# Side-chain edits to a minibinder against the NudC Nudix domain

The binder covers a surface of strands and loops, rich in aromatic residues and prolines, on the Nudix hydrolase domain of Escherichia coli NudC, an NAD-capped RNA hydrolase. Nothing here is measured: all structures and outcomes are computational predictions.

Target sequence: PQIAPCIIVAIRRDDSILLAQHTRHRNGVHTVLAGFVEVGETLEQAVAREVMEESGIKVKNLRYVTSQPWPFPQSLMTAFMAEYDSGDIVIDPKELLEANWYRYDDLPLLPPPGTVARRLIEDT

Starting 63-residue minibinder: FAEFYESMTPEQLAEFDRIYNESERALYNGDVDEAMRAMYEAFRDFADRNPNIDARLIIFFFA

The predicted pose of the binder on its target:
Amino acid sequence: PQIAPCIIVAIRRDDSILLAQHTRHRNGVHTVLAGFVEVGETLEQAVAREVMEESGIKVKNLRYVTSQPWPFPQSLMTAFMAEYDSGDIVIDPKELLEANWYRYDDLPLLPPPGTVARRLIEDT
Amino acid sequence: FAEFYESMTPEQLAEFDRIYNESERALYNGDVDEAMRAMYEAFRDFADRNPNIDARLIIFFFA
Repeated sequence: PQIAPCIIVAIRRDDSILLAQHTRHRNGVHTVLAGFVEVGETLEQAVAREVMEESGIKVKNLRYVTSQPWPFPQSLMTAFMAEYDSGDIVIDPKELLEANWYRYDDLPLLPPPGTVARRLIEDT
Repeated sequence: FAEFYESMTPEQLAEFDRIYNESERALYNGDVDEAMRAMYEAFRDFADRNPNIDARLIIFFFA
């Protein structure tokens, strides 16, 4: 059987984190960026590609944090922390409704506890 | 994700929404470990009963 690798990445800039409201969420939750790894990519390449495609940002200093298996069908989420390198936020409207830098002392509605996204956001 | 929603009948979508909303509420307000286990079982059951749906995408609703 095949395991579908994915990445999820939290991006920091100074005392802020990049959070986005995805088109798939209807309740105003803001979370980090994620996507499937494509054929021929390393995990780090998938992080850079997804971040650029969805938000227009370049990142540096990727650090693996943890992984989360998803028992159905067969996915593996790999979680990274990254630092902002350059670029202005330009969202892909097919993926995101909004994205911005949020200070850690003034965060919007976050994902539920237990999700990897919540852990990445809180693991600062 | 439009295609994900479009692949479902109205009955499938109603069940997906029910499972999603129950799981989200339980994670915010309840025992996280139990809520995660219940969510995995519910969506696994849903995916098994509905092979036309691309179940790989469900992870991104809760990632």

Binder helix 2 lies against target Leu110 to Pro112, and helix 3 covers target Trp70 to Phe72. Helix 4 places binder Phe60 among target Cys6, Arg24, Ala34, Gly35, Phe36 and Met77. Each trial edits the incumbent, the best design so far, and edited positions always belong to the binder.

## Trial 1: Met36→Trp

Met36, in helix 3, grazes target Gln68 and Gly114. The Met36→Trp variant is predicted to bind about as well as the incumbent and is not kept. The indole packs against target Trp70 and Thr115, but contacts elsewhere with target Phe36, Pro73 and Pro113 lapse, possibly offsetting the gain.

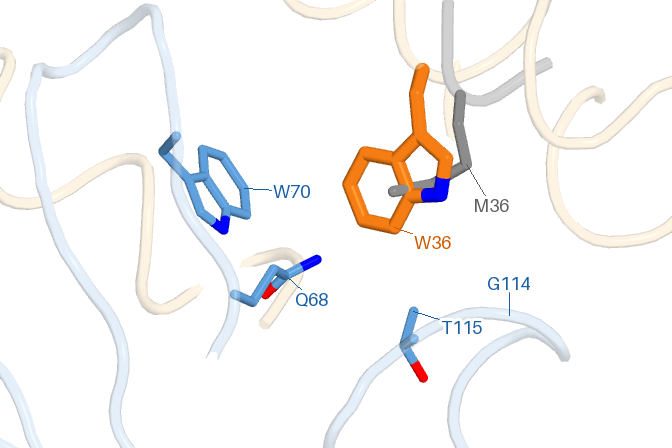
Met36→Trp, with the old side chain gray, the new one orange, and target Gln68, Trp70, Gly114 and Thr115 blue. These views use one predicted model apiece and draw its polar contacts as dashes; the discussion ignores those that don't recur across predictions.

## Trial 2: Tyr5→Phe

Tyr5, in helix 1, just reaches target Arg24. The prediction for Tyr5→Phe is no change from the incumbent, which stays. Phenylalanine makes no persistent target contact, suggesting that the lost hydroxyl contributes little.

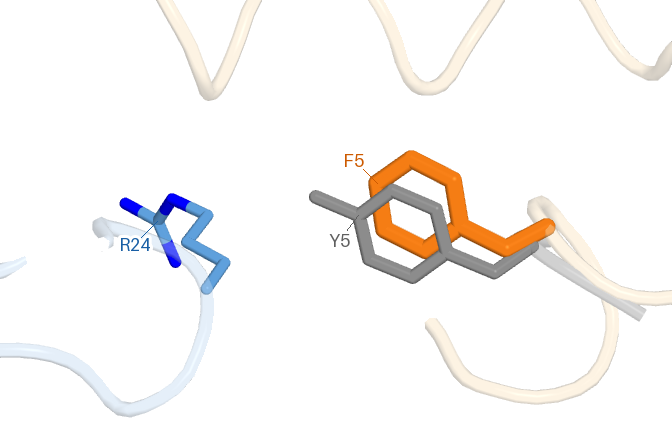
Tyr5→Phe beside target Arg24.

## Trial 3: Tyr5→Phe, Thr9→Ser and Leu57→Lys

Tyr5 skims target Arg24, loop residue Thr9 has no stable target partner, and Leu57 in helix 4 rests on target Phe36. In the model, the variant performs slightly better than the incumbent and replaces it.

Phe5 now meets target Arg26, Ser9 stays free, and Lys57 retains the Phe36 contact, plausibly through its methylene groups. Binder Ala63 gains packing on target Met77 and a backbone hydrogen bond with target Ala117. No single edit can be credited.

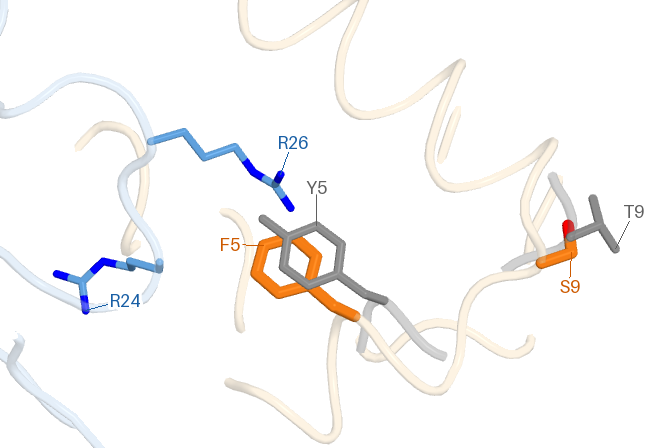
Tyr5→Phe and Thr9→Ser with target Arg24 and Arg26.

## Trial 4: Asp17→Trp

Asp17, in helix 2, forms a salt bridge with target Arg26. The variant is expected to bind about as avidly as the incumbent, so aspartate remains. Tryptophan packs against the same arginine, and this aromatic contact may compensate for the missing charge pair.

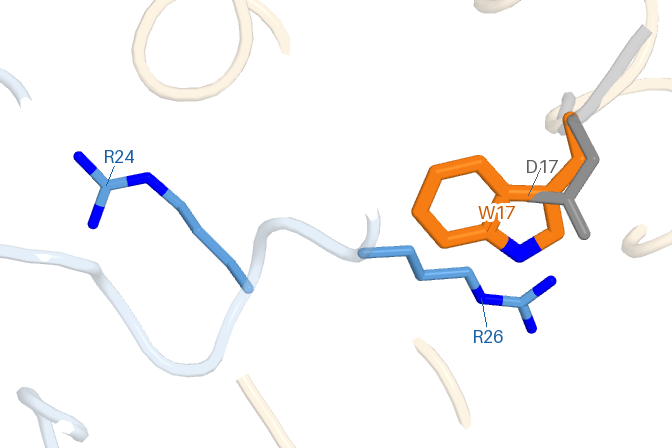
Asp17→Trp with target Arg24 and Arg26.

## Trial 5: Phe1→Trp

The N-terminal Phe1 lies against target Arg24. The computed result is no change from the incumbent, and the edit is dropped. Tryptophan keeps that packing and hydrogen-bonds to target Glu95, though a bond at a chain end may gain little over one to water.

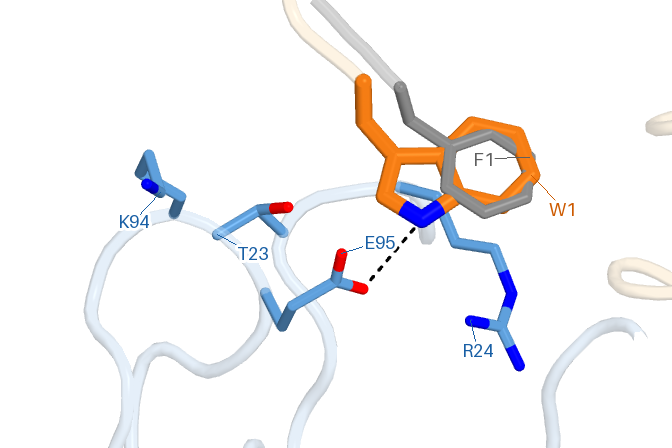
Phe1→Trp with target Thr23, Arg24, Lys94 and Glu95.

## Trial 6: Phe1→Gly, Ala2→Glu and Tyr40→Leu

Phe1 contacts target Arg24, while Ala2 in helix 1 has no lasting target contact. Tyr40, in helix 3, hydrogen-bonds to target Gln68 and lies on Trp70 and Pro71. The modelled variant performs better than the incumbent, and all three edits carry forward.

Gly1 and Glu2 only brush the target. Leu40 gives up the hydrogen bond but contacts target Trp70, Pro71 and Phe72. Leucine may suit this nonpolar patch better, although its effect cannot be separated from the N-terminal edits.

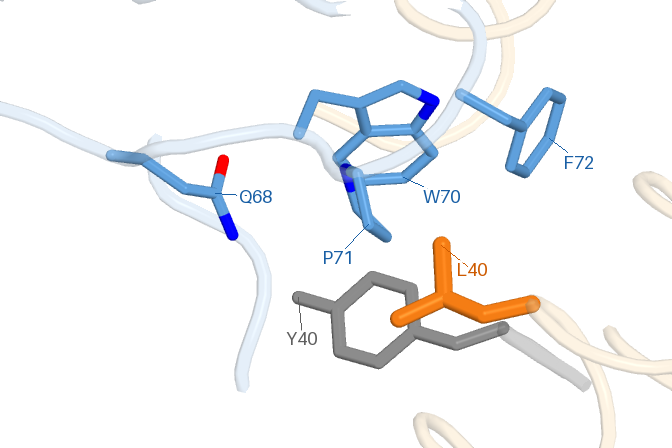
Tyr40→Leu with target Gln68, Trp70, Pro71 and Phe72.

## Trial 7: Glu24→Trp

Glu24, in helix 2, hydrogen-bonds to target Asn27. Predicted binding is about equal to the incumbent's, and glutamate stays. Tryptophan spreads over target Asn27, Val29, Pro111 and Pro112, apparently trading a polar bond for packing of similar value.

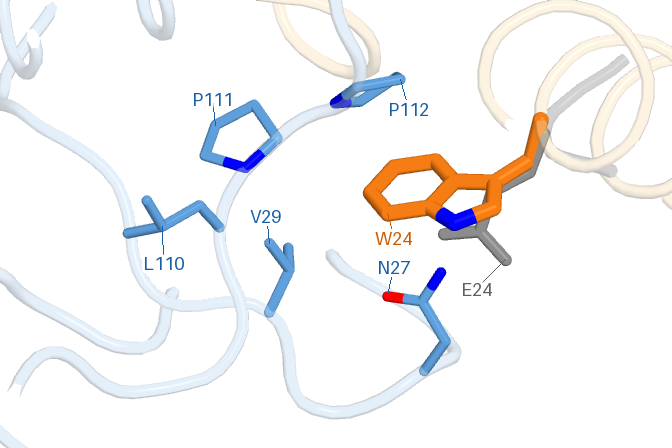
Glu24→Trp with target Asn27, Val29, Pro111 and Pro112.

## Trial 8: Glu2→Thr

Glu2 lightly touches target Thr23 and Lys94. The prediction is a probable regression from the incumbent, which is retained. Threonine hydrogen-bonds to the backbone of target Lys94, while binder Arg56 loses its packing on target Phe36, and binder Phe61 on target Arg24. Those losses may outweigh the new bond.

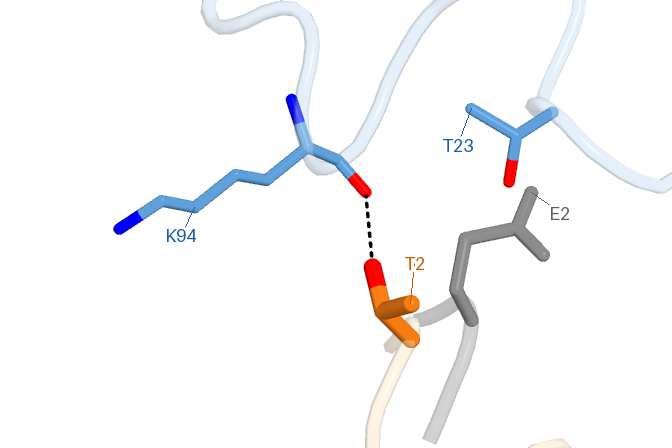
Glu2→Thr with target Thr23 and Lys94.

## Trial 9: Ile59→Ala

Ile59, in helix 4, sits against target Trp70 and Met77. The Ile59→Ala variant is computed to perform better than the incumbent and takes its place.

Alanine touches only target Trp70, but nearby binder residues gain contacts: Ala55 with target Pro73, Arg56 with target Ala4, and Lys57 with target Phe36. A smaller side chain that favors helices may let helix 4 settle more closely along the surface.

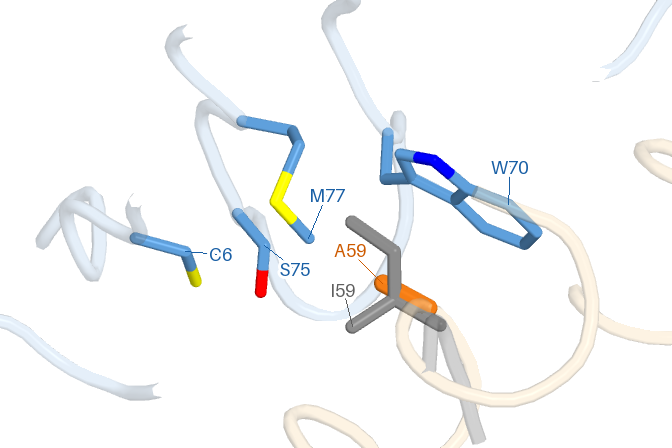
Ile59→Ala with target Cys6, Trp70, Ser75 and Met77.

## Trial 10: Val32→Arg

Val32, in helix 3, rests on target Pro113. The variant is predicted to bind far less avidly than the incumbent and is discarded. Arginine only skims target Pro113 and Gly114, and binder Tyr28, Met39 and Leu40 each lose packing. A long, charged side chain probably unsettles a junction suited to a compact, nonpolar one.

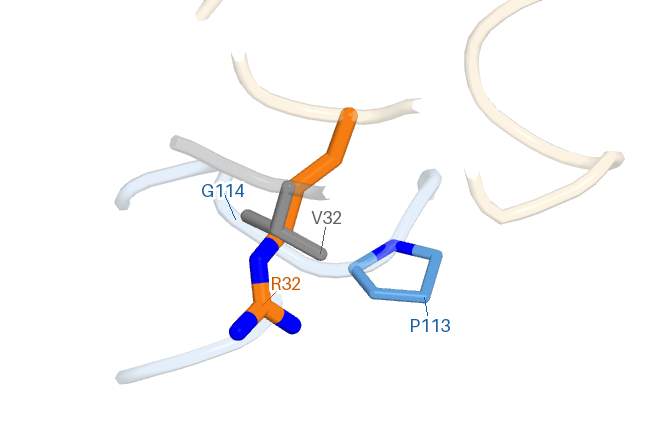
Val32→Arg with target Pro113 and Gly114.

## Trial 11: Ala63→Tyr

The C-terminal Ala63 touches target Met77 and shares a backbone hydrogen bond with target Ala117. The computed outcome is a large regression from the incumbent, so alanine stays. Tyrosine reaches target Gln68, Trp70, Met77, Thr115 and Val116, but the backbone bond disappears. The ring likely displaces the terminus, at a cost that broader packing does not repay.

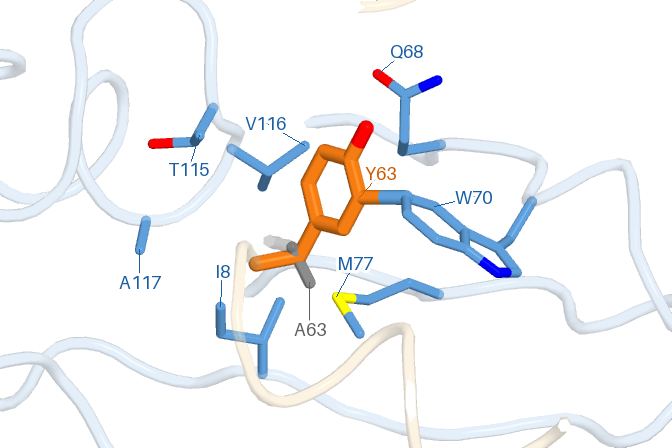
Ala63→Tyr with target Gln68, Trp70, Met77 and Thr115 to Ala117.

## Trial 12: Met39→Leu

Met39, in helix 3, packs against target Trp70. The modelled variant performs on par with the incumbent and is not adopted. Leucine preserves the contact, suggesting that either nonpolar side chain can cover this part of the indole.

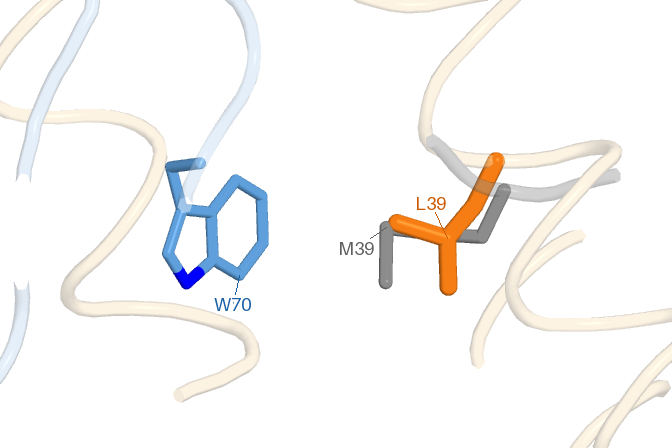
Met39→Leu beside target Trp70.

## Trial 13: Asp17→Glu, Tyr28→Ile and Ala59→Leu

Asp17 pairs with target Arg26, and Ala59 touches target Trp70. Tyr28, in helix 2, covers target Pro111 to Pro113 and hydrogen-bonds to the backbone of target Leu110. The variant is expected to bind far less avidly than the incumbent and is rejected.

Glu17 loses the salt bridge, and Ile28 loses the hydrogen bond and most of the proline packing. Leu59 adds target Cys6 and Met77, while its helix 4 neighbors shed contacts. Any of these changes could contribute.

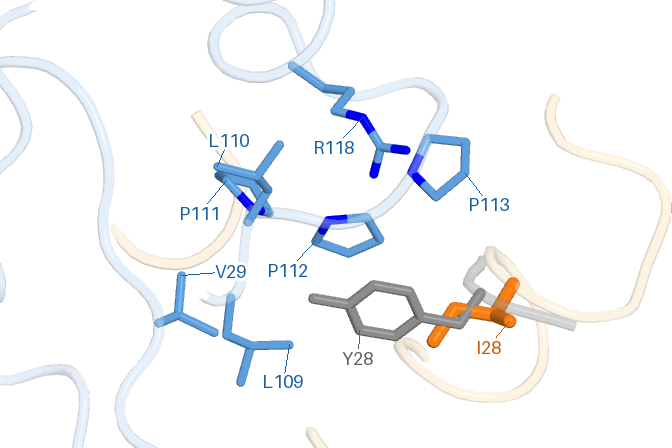
Tyr28→Ile with target Val29, Leu109 to Pro113 and Arg118.

## Trial 14: Met36→Arg, Leu40→Ile and Ala59→Pro

Met36 grazes target Gln68 and Gly114, Leu40 lies on target Trp70 and Phe72, and Ala59 also meets Trp70. The prediction is a large regression from the incumbent, and no edit is kept.

Arg36 contacts target Gln68 and Trp70 and hydrogen-bonds to the Pro69 backbone. Ile40 touches target Pro71 and Phe72, and Pro59 shifts to target Arg24. Proline lacks an amide hydrogen and may distort helix 4, but its effect is not isolated.

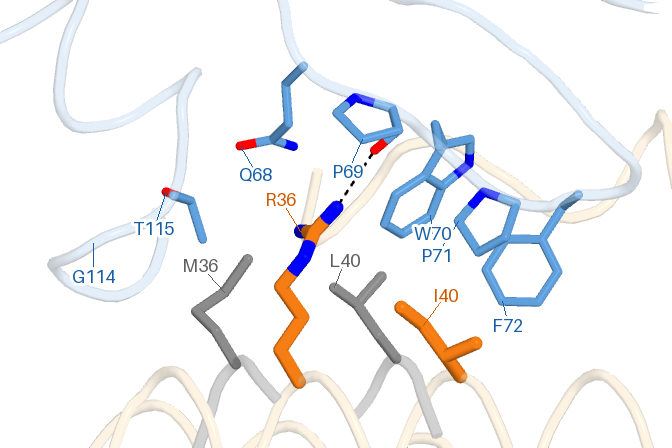
Leu40→Ile and Met36→Arg with target Gln68 to Phe72, Gly114 and Thr115.

## Trial 15: Tyr28→Phe, Phe43→Met and Arg44→Leu

Tyr28 engages target Leu110 to Pro113, while Phe43 and Arg44 in helix 3 both contact target Phe72. In the model, the variant performs far worse than the incumbent, which stands.

The binder cannot be placed reliably, so contacts offer no explanation. Chemically, the edits remove the tyrosine hydroxyl and replace side chains lying against target Phe72, and either change might matter.

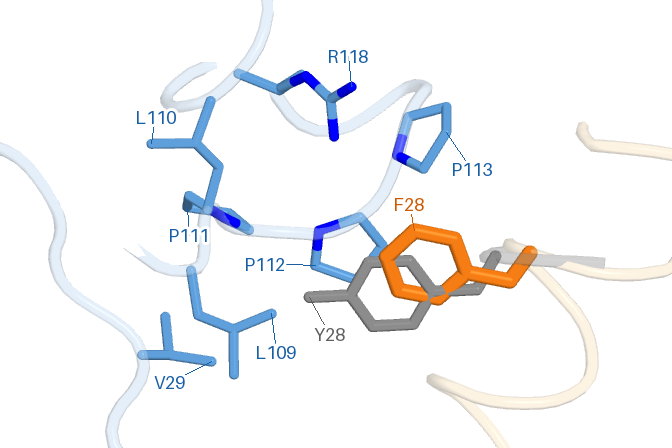
Tyr28→Phe with target Val29, Leu109 to Pro113 and Arg118.

## Trial 16: Val32→Phe, Leu40→Trp and Arg44→Ile

Val32 meets target Pro113, Leu40 meets target Trp70 and Phe72, and Arg44 also touches Phe72. Predicted binding is far weaker than the incumbent's, and the variant is set aside.

Phe32 moves to target Gly114 and Thr115, Trp40 lies on target Trp70 and Pro71, and Ile44 retains target Phe72. The added bulk may shift helix 3, as binder Tyr28, Ala55 and Arg56 also lose contacts.

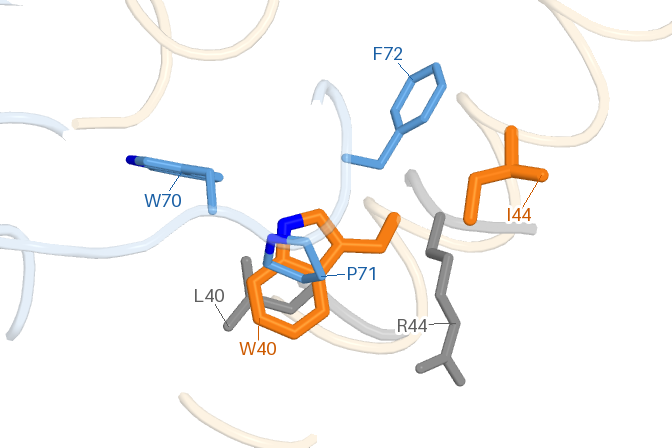
Leu40→Trp and Arg44→Ile with target Trp70, Pro71 and Phe72.

## Trial 17: Val32→Ser, Leu40→Tyr and Ala59→Ile

Val32 rests on target Pro113, Leu40 on target Trp70 and Phe72, and Ala59 on Trp70. The computed result is a regression from the incumbent, which remains.

Ser32 scarcely reaches target Pro113, Tyr40 exchanges target Phe72 for Pro71, and Ile59 regains target Met77. Reverting positions 40 and 59 may undo earlier gains, and polar serine may cover the proline poorly.

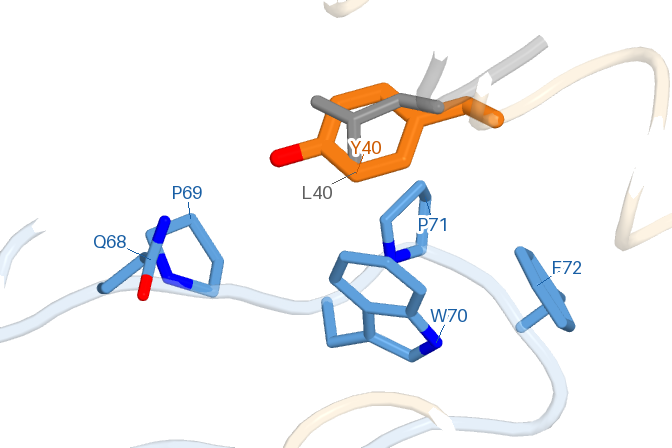
Leu40→Tyr with target Gln68 to Phe72.

## Trial 18: Phe5→Tyr, Lys57→Tyr and Ala59→Val

Phe5, Lys57 and Ala59 contact target Arg24, Phe36 and Trp70, respectively. The modelled variant performs on par with the incumbent and is not carried forward. Each replacement keeps its partner, and Val59 adds target Met77. Position 59 thus seems to tolerate modest extra bulk, at least in this combination.

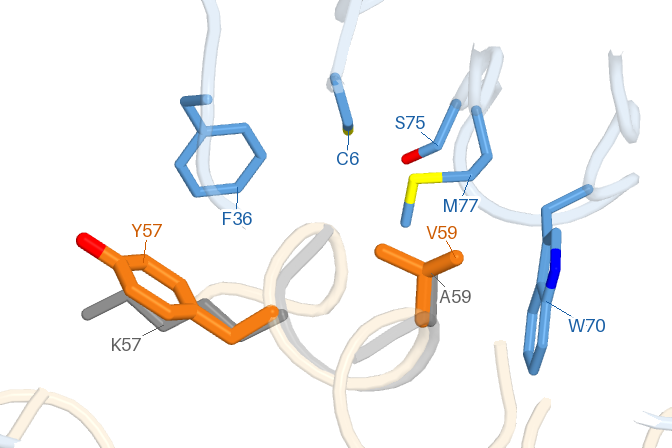
Ala59→Val and Lys57→Tyr with target Phe36, Trp70 and Met77.

## Trial 19: Met36→Trp

Met36 still makes only glancing contact with target Gln68 and Gly114. The variant is predicted to bind slightly more avidly than the incumbent and succeeds it.

The indole spans target Gln68, Trp70, Gly114 and Thr115. Because the same edit is neutral in trial 1, its benefit appears to depend on the intervening edits, perhaps through room left by the smaller binder residues Leu40 and Ala59.

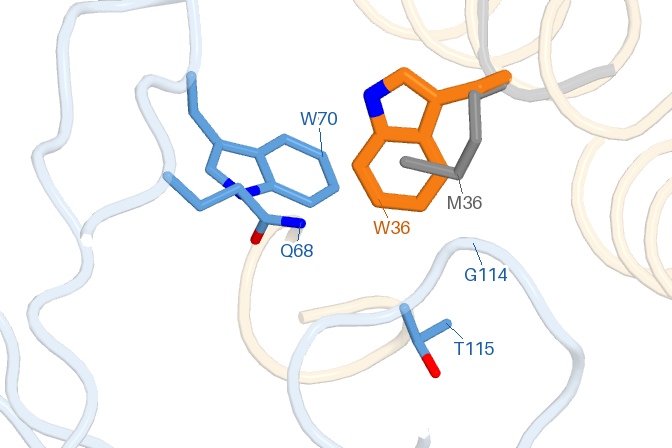
Met36→Trp with target Gln68, Trp70, Gly114 and Thr115.

## The resulting design

The best design is that of trial 19, carrying Phe1→Gly, Ala2→Glu, Tyr5→Phe, Thr9→Ser, Met36→Trp, Tyr40→Leu, Leu57→Lys and Ile59→Ala. It is predicted to be far better than the starting design, with moderate confidence in its interface.

Final sequence: GEEFFESMSPEQLAEFDRIYNESERALYNGDVDEAWRAMLEAFRDFADRNPNIDARKIAFFFA

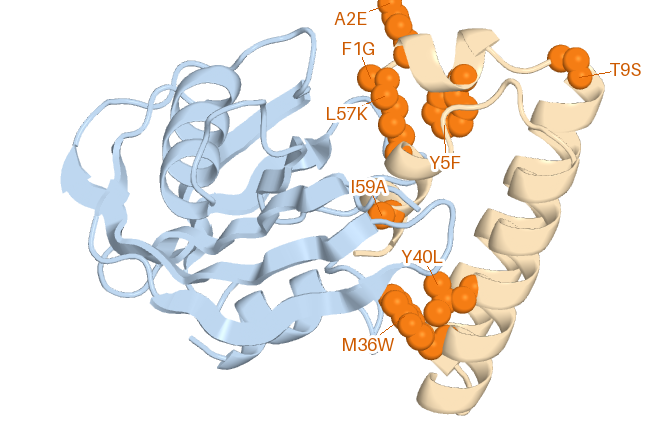
The final complex, with the target pale blue, the binder pale orange, and side chains that differ from the start as orange spheres.

## What the predictions favor

The predictions favor nonpolar coverage of target Trp70 to Phe72, supplied by binder Trp36, methionine or leucine at 39, and Leu40, with Phe43 and Arg44 alongside. Against target Leu110 to Pro113, they favor a compact, nonpolar binder Val32 and the ring and hydroxyl of Tyr28, although positions 28, 40, 43 and 44 are varied only in combinations.

At the binder's C-terminal end, small residues are preferred at 59 and 63, apparently to seat helix 4 and preserve the backbone bond to target Ala117. Binder Arg56 and Phe60 make broad contacts but are never edited. Tryptophan at binder position 1, 17 or 24 brings no predicted benefit.

The clearest choices to avoid are arginine at binder position 32 and tyrosine at 63. Combined edits also caution against proline or leucine at 59 and against removing Tyr28. On this surface, extra bulk appears useful only where it leaves the surrounding contacts in place.